A phenylalanine on a β-strand of the target, flanked by helices, offered a binder an aromatic surface to pack against. The target was a glycosyltransferase 2-like domain-containing protein from Bacillota, possibly a single domain of it.

Target sequence: MERISVIVPVYNVQKYLDRCVDSIVKQTYPNLEIILVDDGSKDNSGTMCDGYTDSRIKVIHKANAGLGMARNSGIEMATGQYIMFVDSDDYIDLDMIEKLYSDLIKAKADTAIGGFKRVFSNHTDNFLL

Starting minibinder: MVILFYYKGKPLFMRFDKKTGEVSFIGEEFSDEAKELVEYVASQFDEEIKKKILKAYEKLKKQ

Folding the sequences together gives this model.
């Protein structure tokens, strides 16, 4: 089961952040790296990021530069080959990541028309030519 | 790397090269609805990456 890095850009969302993080921690897909990127929050959001105890959570604190740059910082830290973003003012259904991973595997299988395995590649998808 | 997006119940899978910023899409089922999804995805990044995403989408449309 592949590692999926979930990047959550955080800026002034103290009212919603617990709900967001809880929904990610409780996902049915277990192999997650959860990266909270605090983009220089002025409210309690930054402190809240440091308070979560799930061992899969990593926190970046940076000076405010906009959520796009916060996403870039999350990408740089991410160790997973698969990355996704979750908005910190939102939350996701408990099976959303599992379903998304299933859709990904189907999409990769569907693009391997007339499939040919590269003899010399150890990490390319089996269905790519 | 592959970046996974979910927008209005529809997935989009995008290969992204960290070093060059080059972008391509996985899958072949693009429709008029795909434009809204691609624009949403592009809006998540800075202007340099946004331009590359939109360029990759225009290339795919011509195929």

All structures were computed, and every effect on binding was judged by a model rather than measured.

The binder's first strand paired with the target strand carrying Y82, I83 and that phenylalanine, F85. Target helices presented R71, N72 and I75 on one side, and L100, L104 and A107 on the other. Residue numbers above 63, the binder's length, always belong to the target. Each candidate was made from the best design so far and compared with it.

## Candidate 1: G27H+F45Y

Binder G27 only grazed target T111, while binder F45 packed against F85. The candidate ranked lower, and the model could not place it confidently. A new hydroxyl beside F85 or added bulk at the glycine may have been responsible.

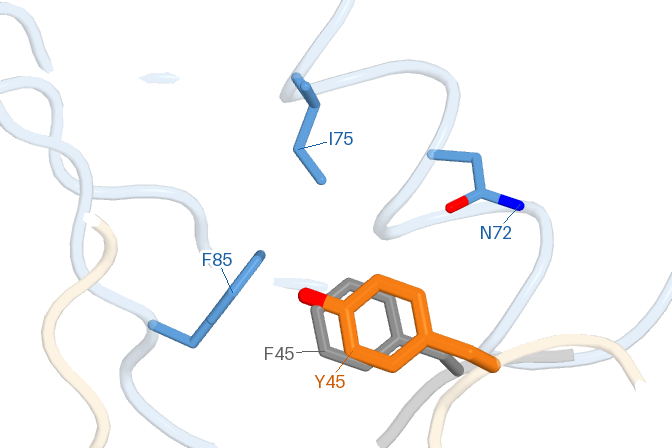
F45Y near target N72, I75 and F85, with the old side chain gray, the new one orange and target residues blue. The close-ups each come from a single predicted structure, whose polar contacts are dashed; some don't hold up in repeat predictions, and the text doesn't count them.

## Candidate 2: V2A+Q44G

Binder V2 made backbone hydrogen bonds to Q81 and I83 and packed on Y82. Binder Q44 lay against R71, hydrogen-bonding through both backbone and side chain. Predicted binding was weaker, with no reliable pose. Both mutations removed side-chain atoms from the interface, so either could have mattered.

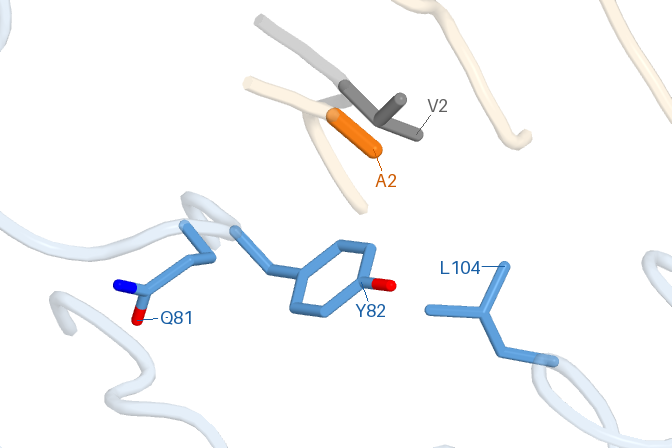
V2A beside target Q81, Y82 and L104.

## Candidate 3: V2L+Q44N

Leucine lengthened the binder valine on Y82, and asparagine shortened the glutamine on R71. This pair was predicted to bind worse, and its placement was uncertain. Each mutation preserved chemical character, suggesting that length or shape mattered at one position at least.

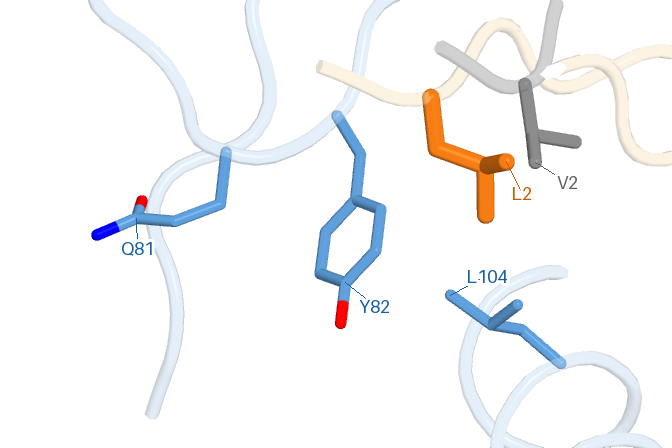
V2L with target Q81, Y82 and L104.

## Candidate 4: V2I+F5I

Binder V2, against Y82, and F5, against F85, both became isoleucine. The candidate ranked lower and yielded no trustworthy pose. Isoleucine generally suits strands, so crowding at position 2 or loss of aromatic packing at position 5 seemed likelier causes than poor strand formation.

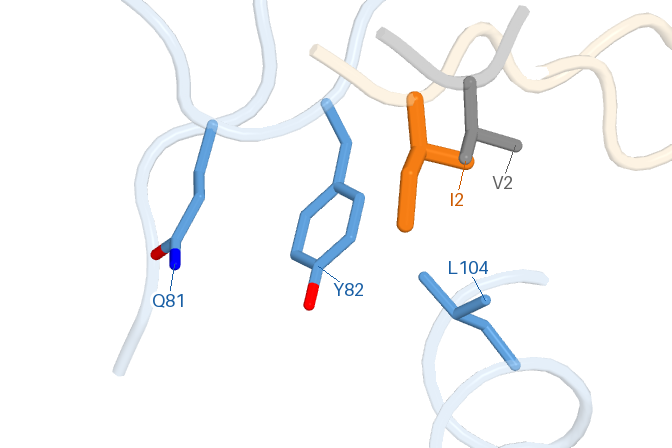
V2I near target Q81, Y82 and L104.

## Candidate 5: L4M

Binder L4 packed on Y82, L100 and L104, and its backbone bonded to I83. With methionine, predicted binding was stronger, making this the best design so far.

The pose shifted. Binder M4 kept the backbone pairing and both leucine contacts, but exchanged Y82 for the target's I4 and M84. Its flexible, unbranched chain probably reached further between strand and helix, outweighing binder Y6's lost packing on L100 and hydrogen bond to D103.

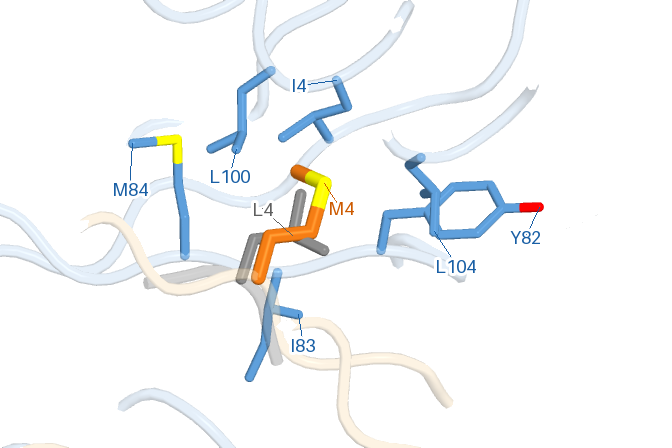
L4M among target I4, Y82, I83, M84, L100 and L104.

## Candidate 6: D46W

Binder D46, in a loop, had initially hydrogen-bonded to N72 but now only brushed it. The tryptophan candidate ranked higher, and D46W was carried forward with L4M. W46 packed on M69 and N72, and binder Y6 regained L100. The broad indole ring probably covered surface that the small, charged aspartate had left unused.

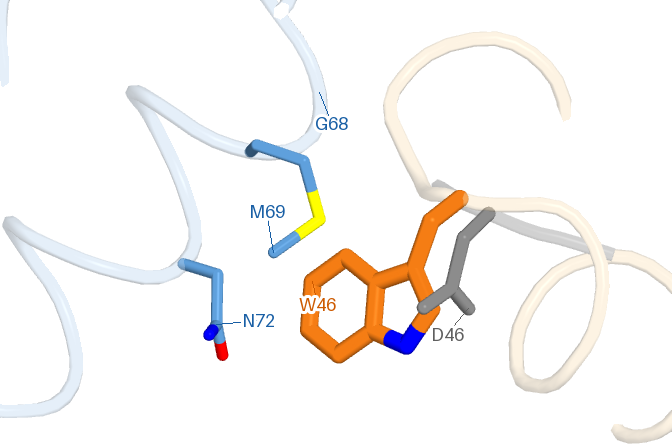
D46W beside target G68, M69 and N72.

## Candidate 7: F13K+K18L

Binder F13, on the second strand, rested on L100, D103, L104 and A107. Binder K18 packed on I75 and hydrogen-bonded to its backbone. Predicted binding was far weaker, and no dependable pose emerged. Lysine would bring charge to a largely nonpolar patch, while leucine could not donate a side-chain hydrogen bond; the two effects were not separated.

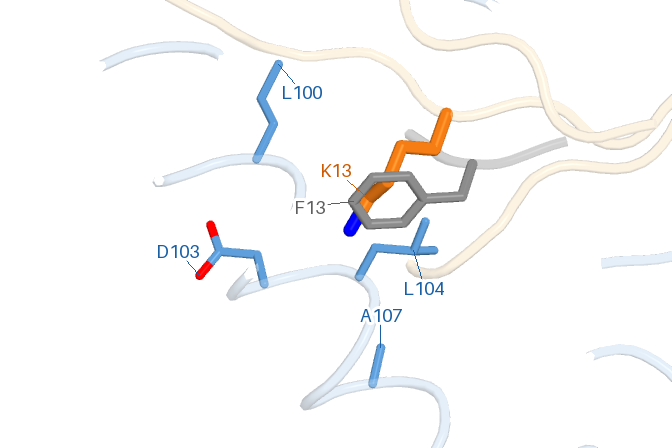
F13K by target L100, D103, L104 and A107.

## Candidate 8: F13D

Here only the binder phenylalanine on the L100–A107 helix changed. The candidate ranked far lower, without a convincing placement, so altering position 13 alone was enough for a large loss. Aspartate presumably gave up hydrophobic packing and brought negative charge near D103.

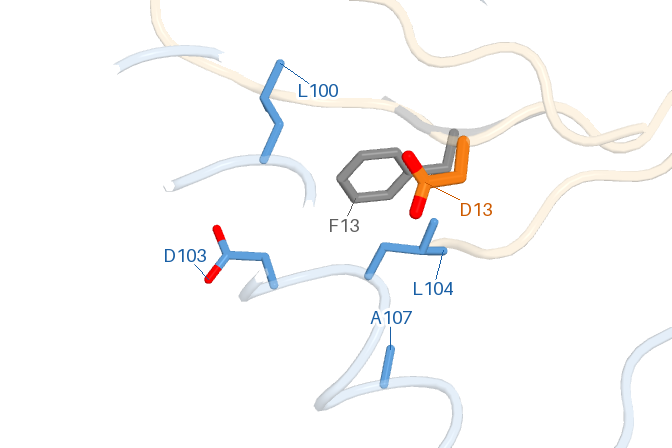
F13D with target L100, D103, L104 and A107.

## Candidate 9: I26T

Binder I26, on the third strand, packed against A107. The threonine version was predicted to bind worse. The binder shifted: T26 met L129, binder F30 met F127, and binder V2 lost a contact it had acquired with L104. The smaller, more polar side chain apparently held the A107 edge of the site less well.

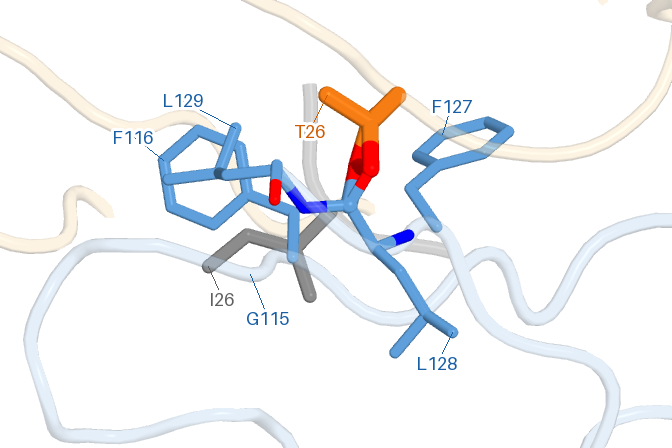
I26T near target F116, F127 and L129, with the old binder laid onto the new pose.

## Candidate 10: I3V+Q44W

Binder I3 packed on I83 and F85, while Q44 held R71 and by now also touched F85. The pair ranked lower.

In a shifted pose, V3 kept the same partners. W44 retained the packing and backbone bond and reached D87, but the side-chain hydrogen bond to R71 disappeared, as did binder M4's contact with M84. Those losses may have outweighed the added surface, though neither mutation was isolated.

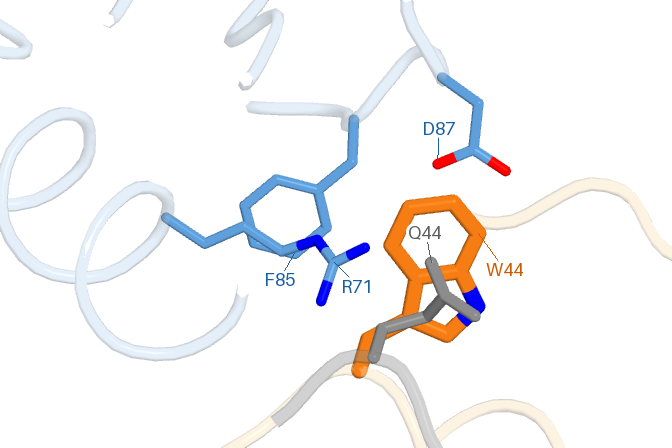
Q44W beside target R71, F85 and D87.

## Candidate 11: K18R

Arginine replaced the binder lysine that packed on I75 and bonded to its backbone. Predicted binding was essentially unchanged, and lysine stayed. R18 preserved both interactions and added a hydrogen bond to the A78 backbone. Either long, positive side chain seemed able to serve here, and the extra bond brought no evident benefit.

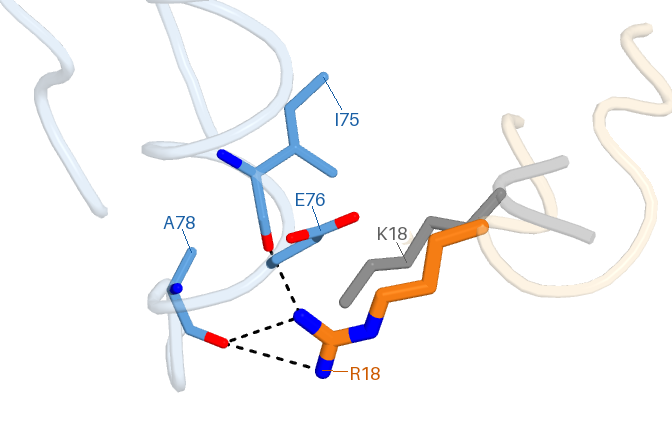
K18R near target I75, E76 and A78.

## Candidate 12: M1A+F5W

Binder M1 lay on I75 and I83, and F5 on F85. Together the mutations were predicted to bind worse. A1 scarcely reached Q81 and I83, whereas W5 still packed on F85. The pose moved, adding hydrogen bonds from binder K18 to A78 and binder G27 to T111. Lost methionine packing was a plausible cause, but the larger ring could also have contributed.

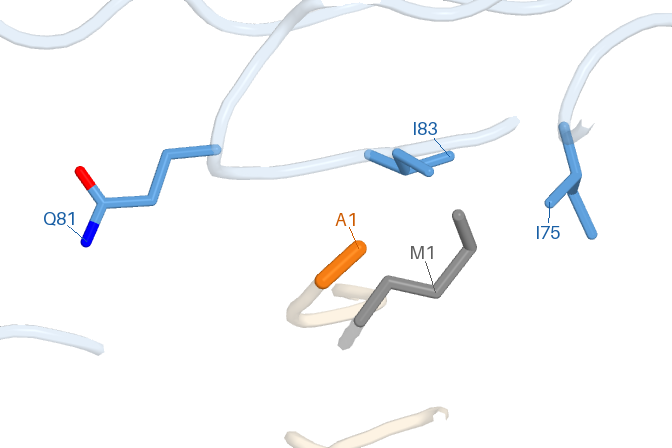
M1A with target I75, Q81 and I83.

## Candidate 13: K18Y

Binder K18, with its hold on I75, became tyrosine. This candidate ranked lower. Y18 packed on N72 and I75 and hydrogen-bonded to N72 instead of the I75 backbone, while binder V2 lost its backbone pairing with Q81. The rigid ring perhaps disturbed the strand pairing in a way flexible lysine and arginine did not.

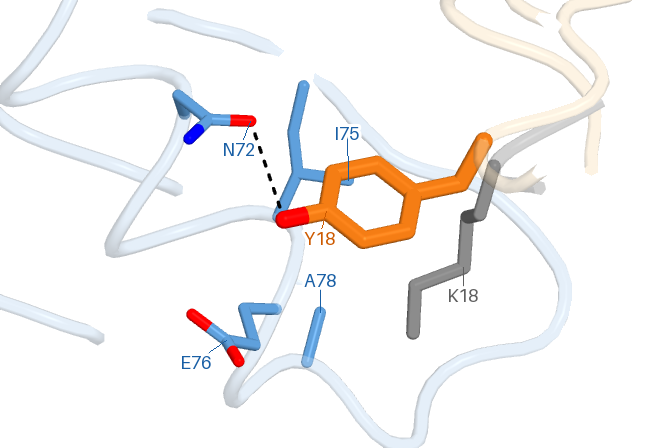
K18Y among target N72, I75, E76 and A78.

## Candidate 14: I3M+F13W

Binder I3 contacted I83 and F85, and F13 covered the L100–A107 patch. Predicted binding was weaker with these replacements. M3 traded I83 for I75, and W13 lost A107. Binder K18 gained a bond to A78 and binder I26 reached L104, evidently without compensating. Both new residues were hydrophobic, so a poorer fit at either position was the likely explanation.

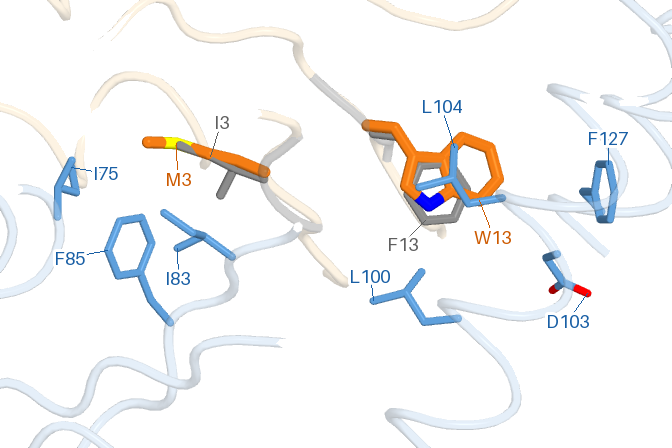
F13W and I3M with target I75, I83, F85, L100, D103 and L104.

## Candidate 15: Y6E+E28K

Binder Y6 packed on M96 and L100, while binder E28 sat near the similarly charged D110. The candidate was predicted to bind better and became the best design so far. E6 touched only M96, and K28 had no persistent partner. Relief of charge repulsion offered a reasonable explanation, although neither mutation was tried alone.

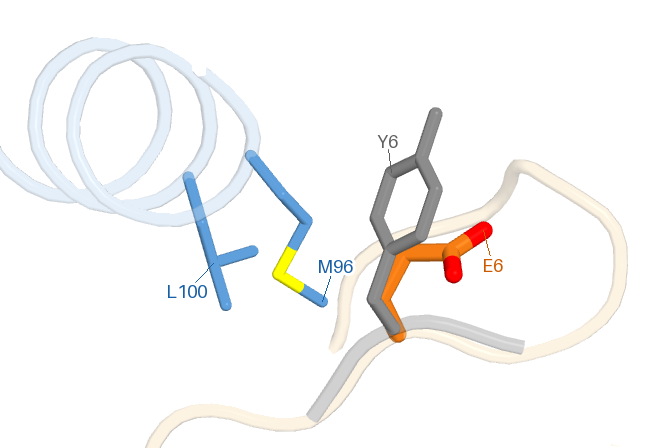
Y6E beside target M96 and L100.

## Candidate 16: F13S+Q44A

Small residues replaced binder F13, on the L100–A107 helix, and Q44, on R71 and F85. The pair ranked far lower, and its position on the target was unresolved. Stripping side chains from both flanks probably removed too much of the interface.

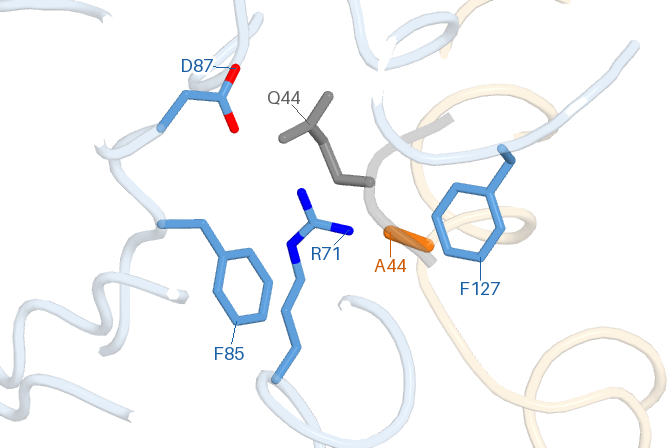
Q44A near target R71, F85, D87 and F127.

## Candidate 17: Q44P

This time only binder Q44 changed, the helix residue that bonded to R71 and packed on it and F85. Predicted binding was much weaker. P44 still touched R71, but its hydrogen bonds and F85 contact were gone. Binder F13 lost L100, while binder M4 gained Y82. Proline lacks a polar side chain and may also have distorted the helix.

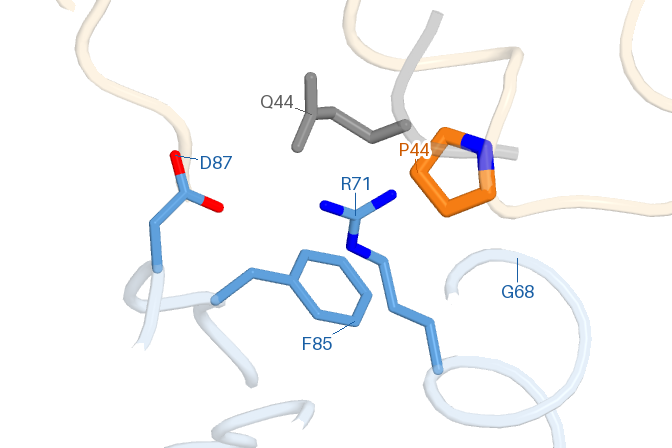
Q44P with target G68, R71, F85 and D87.

## Candidate 18: A34E+V41A

Binder A34 and V41 lay in the helix, neither in lasting contact with the target. The candidate ranked higher, and both mutations were kept. The new residues also stayed clear of the target, though binder P11 now packed on D103. The contacts did not readily explain the gain; an indirect effect on the binder's fold was possible.

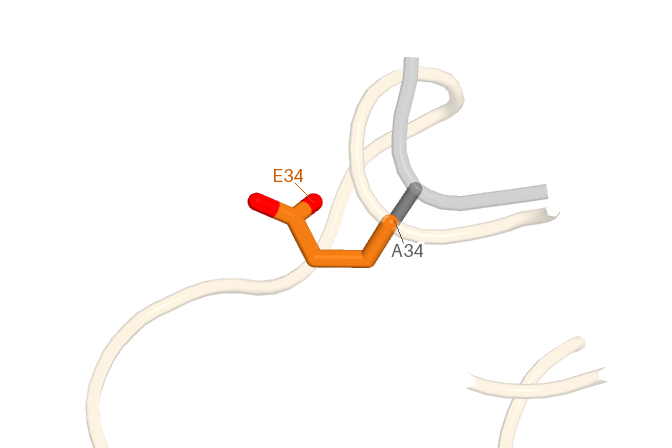
A34E, with no target residue near enough to be drawn.

## What the target asked of a binder

Candidate 18 was the best design overall, carrying L4M+Y6E+E28K+A34E+V41A+D46W. It ranked far higher than the start, with a confidently predicted interface.

Final sequence: MVIMFEYKGKPLFMRFDKKTGEVSFIGKEFSDEEKELVEYAASQFWEEIKKKILKAYEKLKKQ

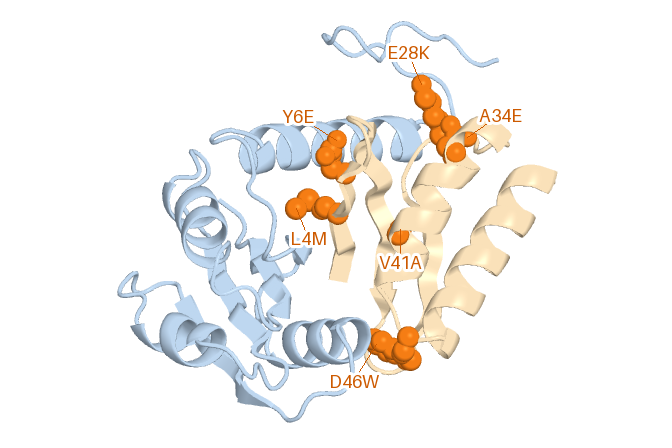
The final complex, with the target pale blue, the binder pale orange and side chains that differ from the start as orange spheres.

The predictions favored a binder strand paired with Q81 and I83 and lined with hydrophobic side chains. Flexible methionine suited position 4, reaching the target's I4, M84, L100 and L104. Binder M1, V2, I3, F5 and F45 covered the surface from I75 to F85, and were replaced only in paired mutations, all of which ranked lower.

On one flank, the predictions favored phenylalanine at binder position 13 and nonpolar isoleucine at 26, against the L100–A107 helix. On the other, they favored hydrogen-bonding glutamine at 44 against R71, lysine or arginine at 18 against I75, and tryptophan at 46 over M69 and N72.

The clearest things to avoid were aspartate at binder position 13 and proline at 44, followed by threonine at 26, tyrosine at 18 and, more tentatively, negative charge near D110.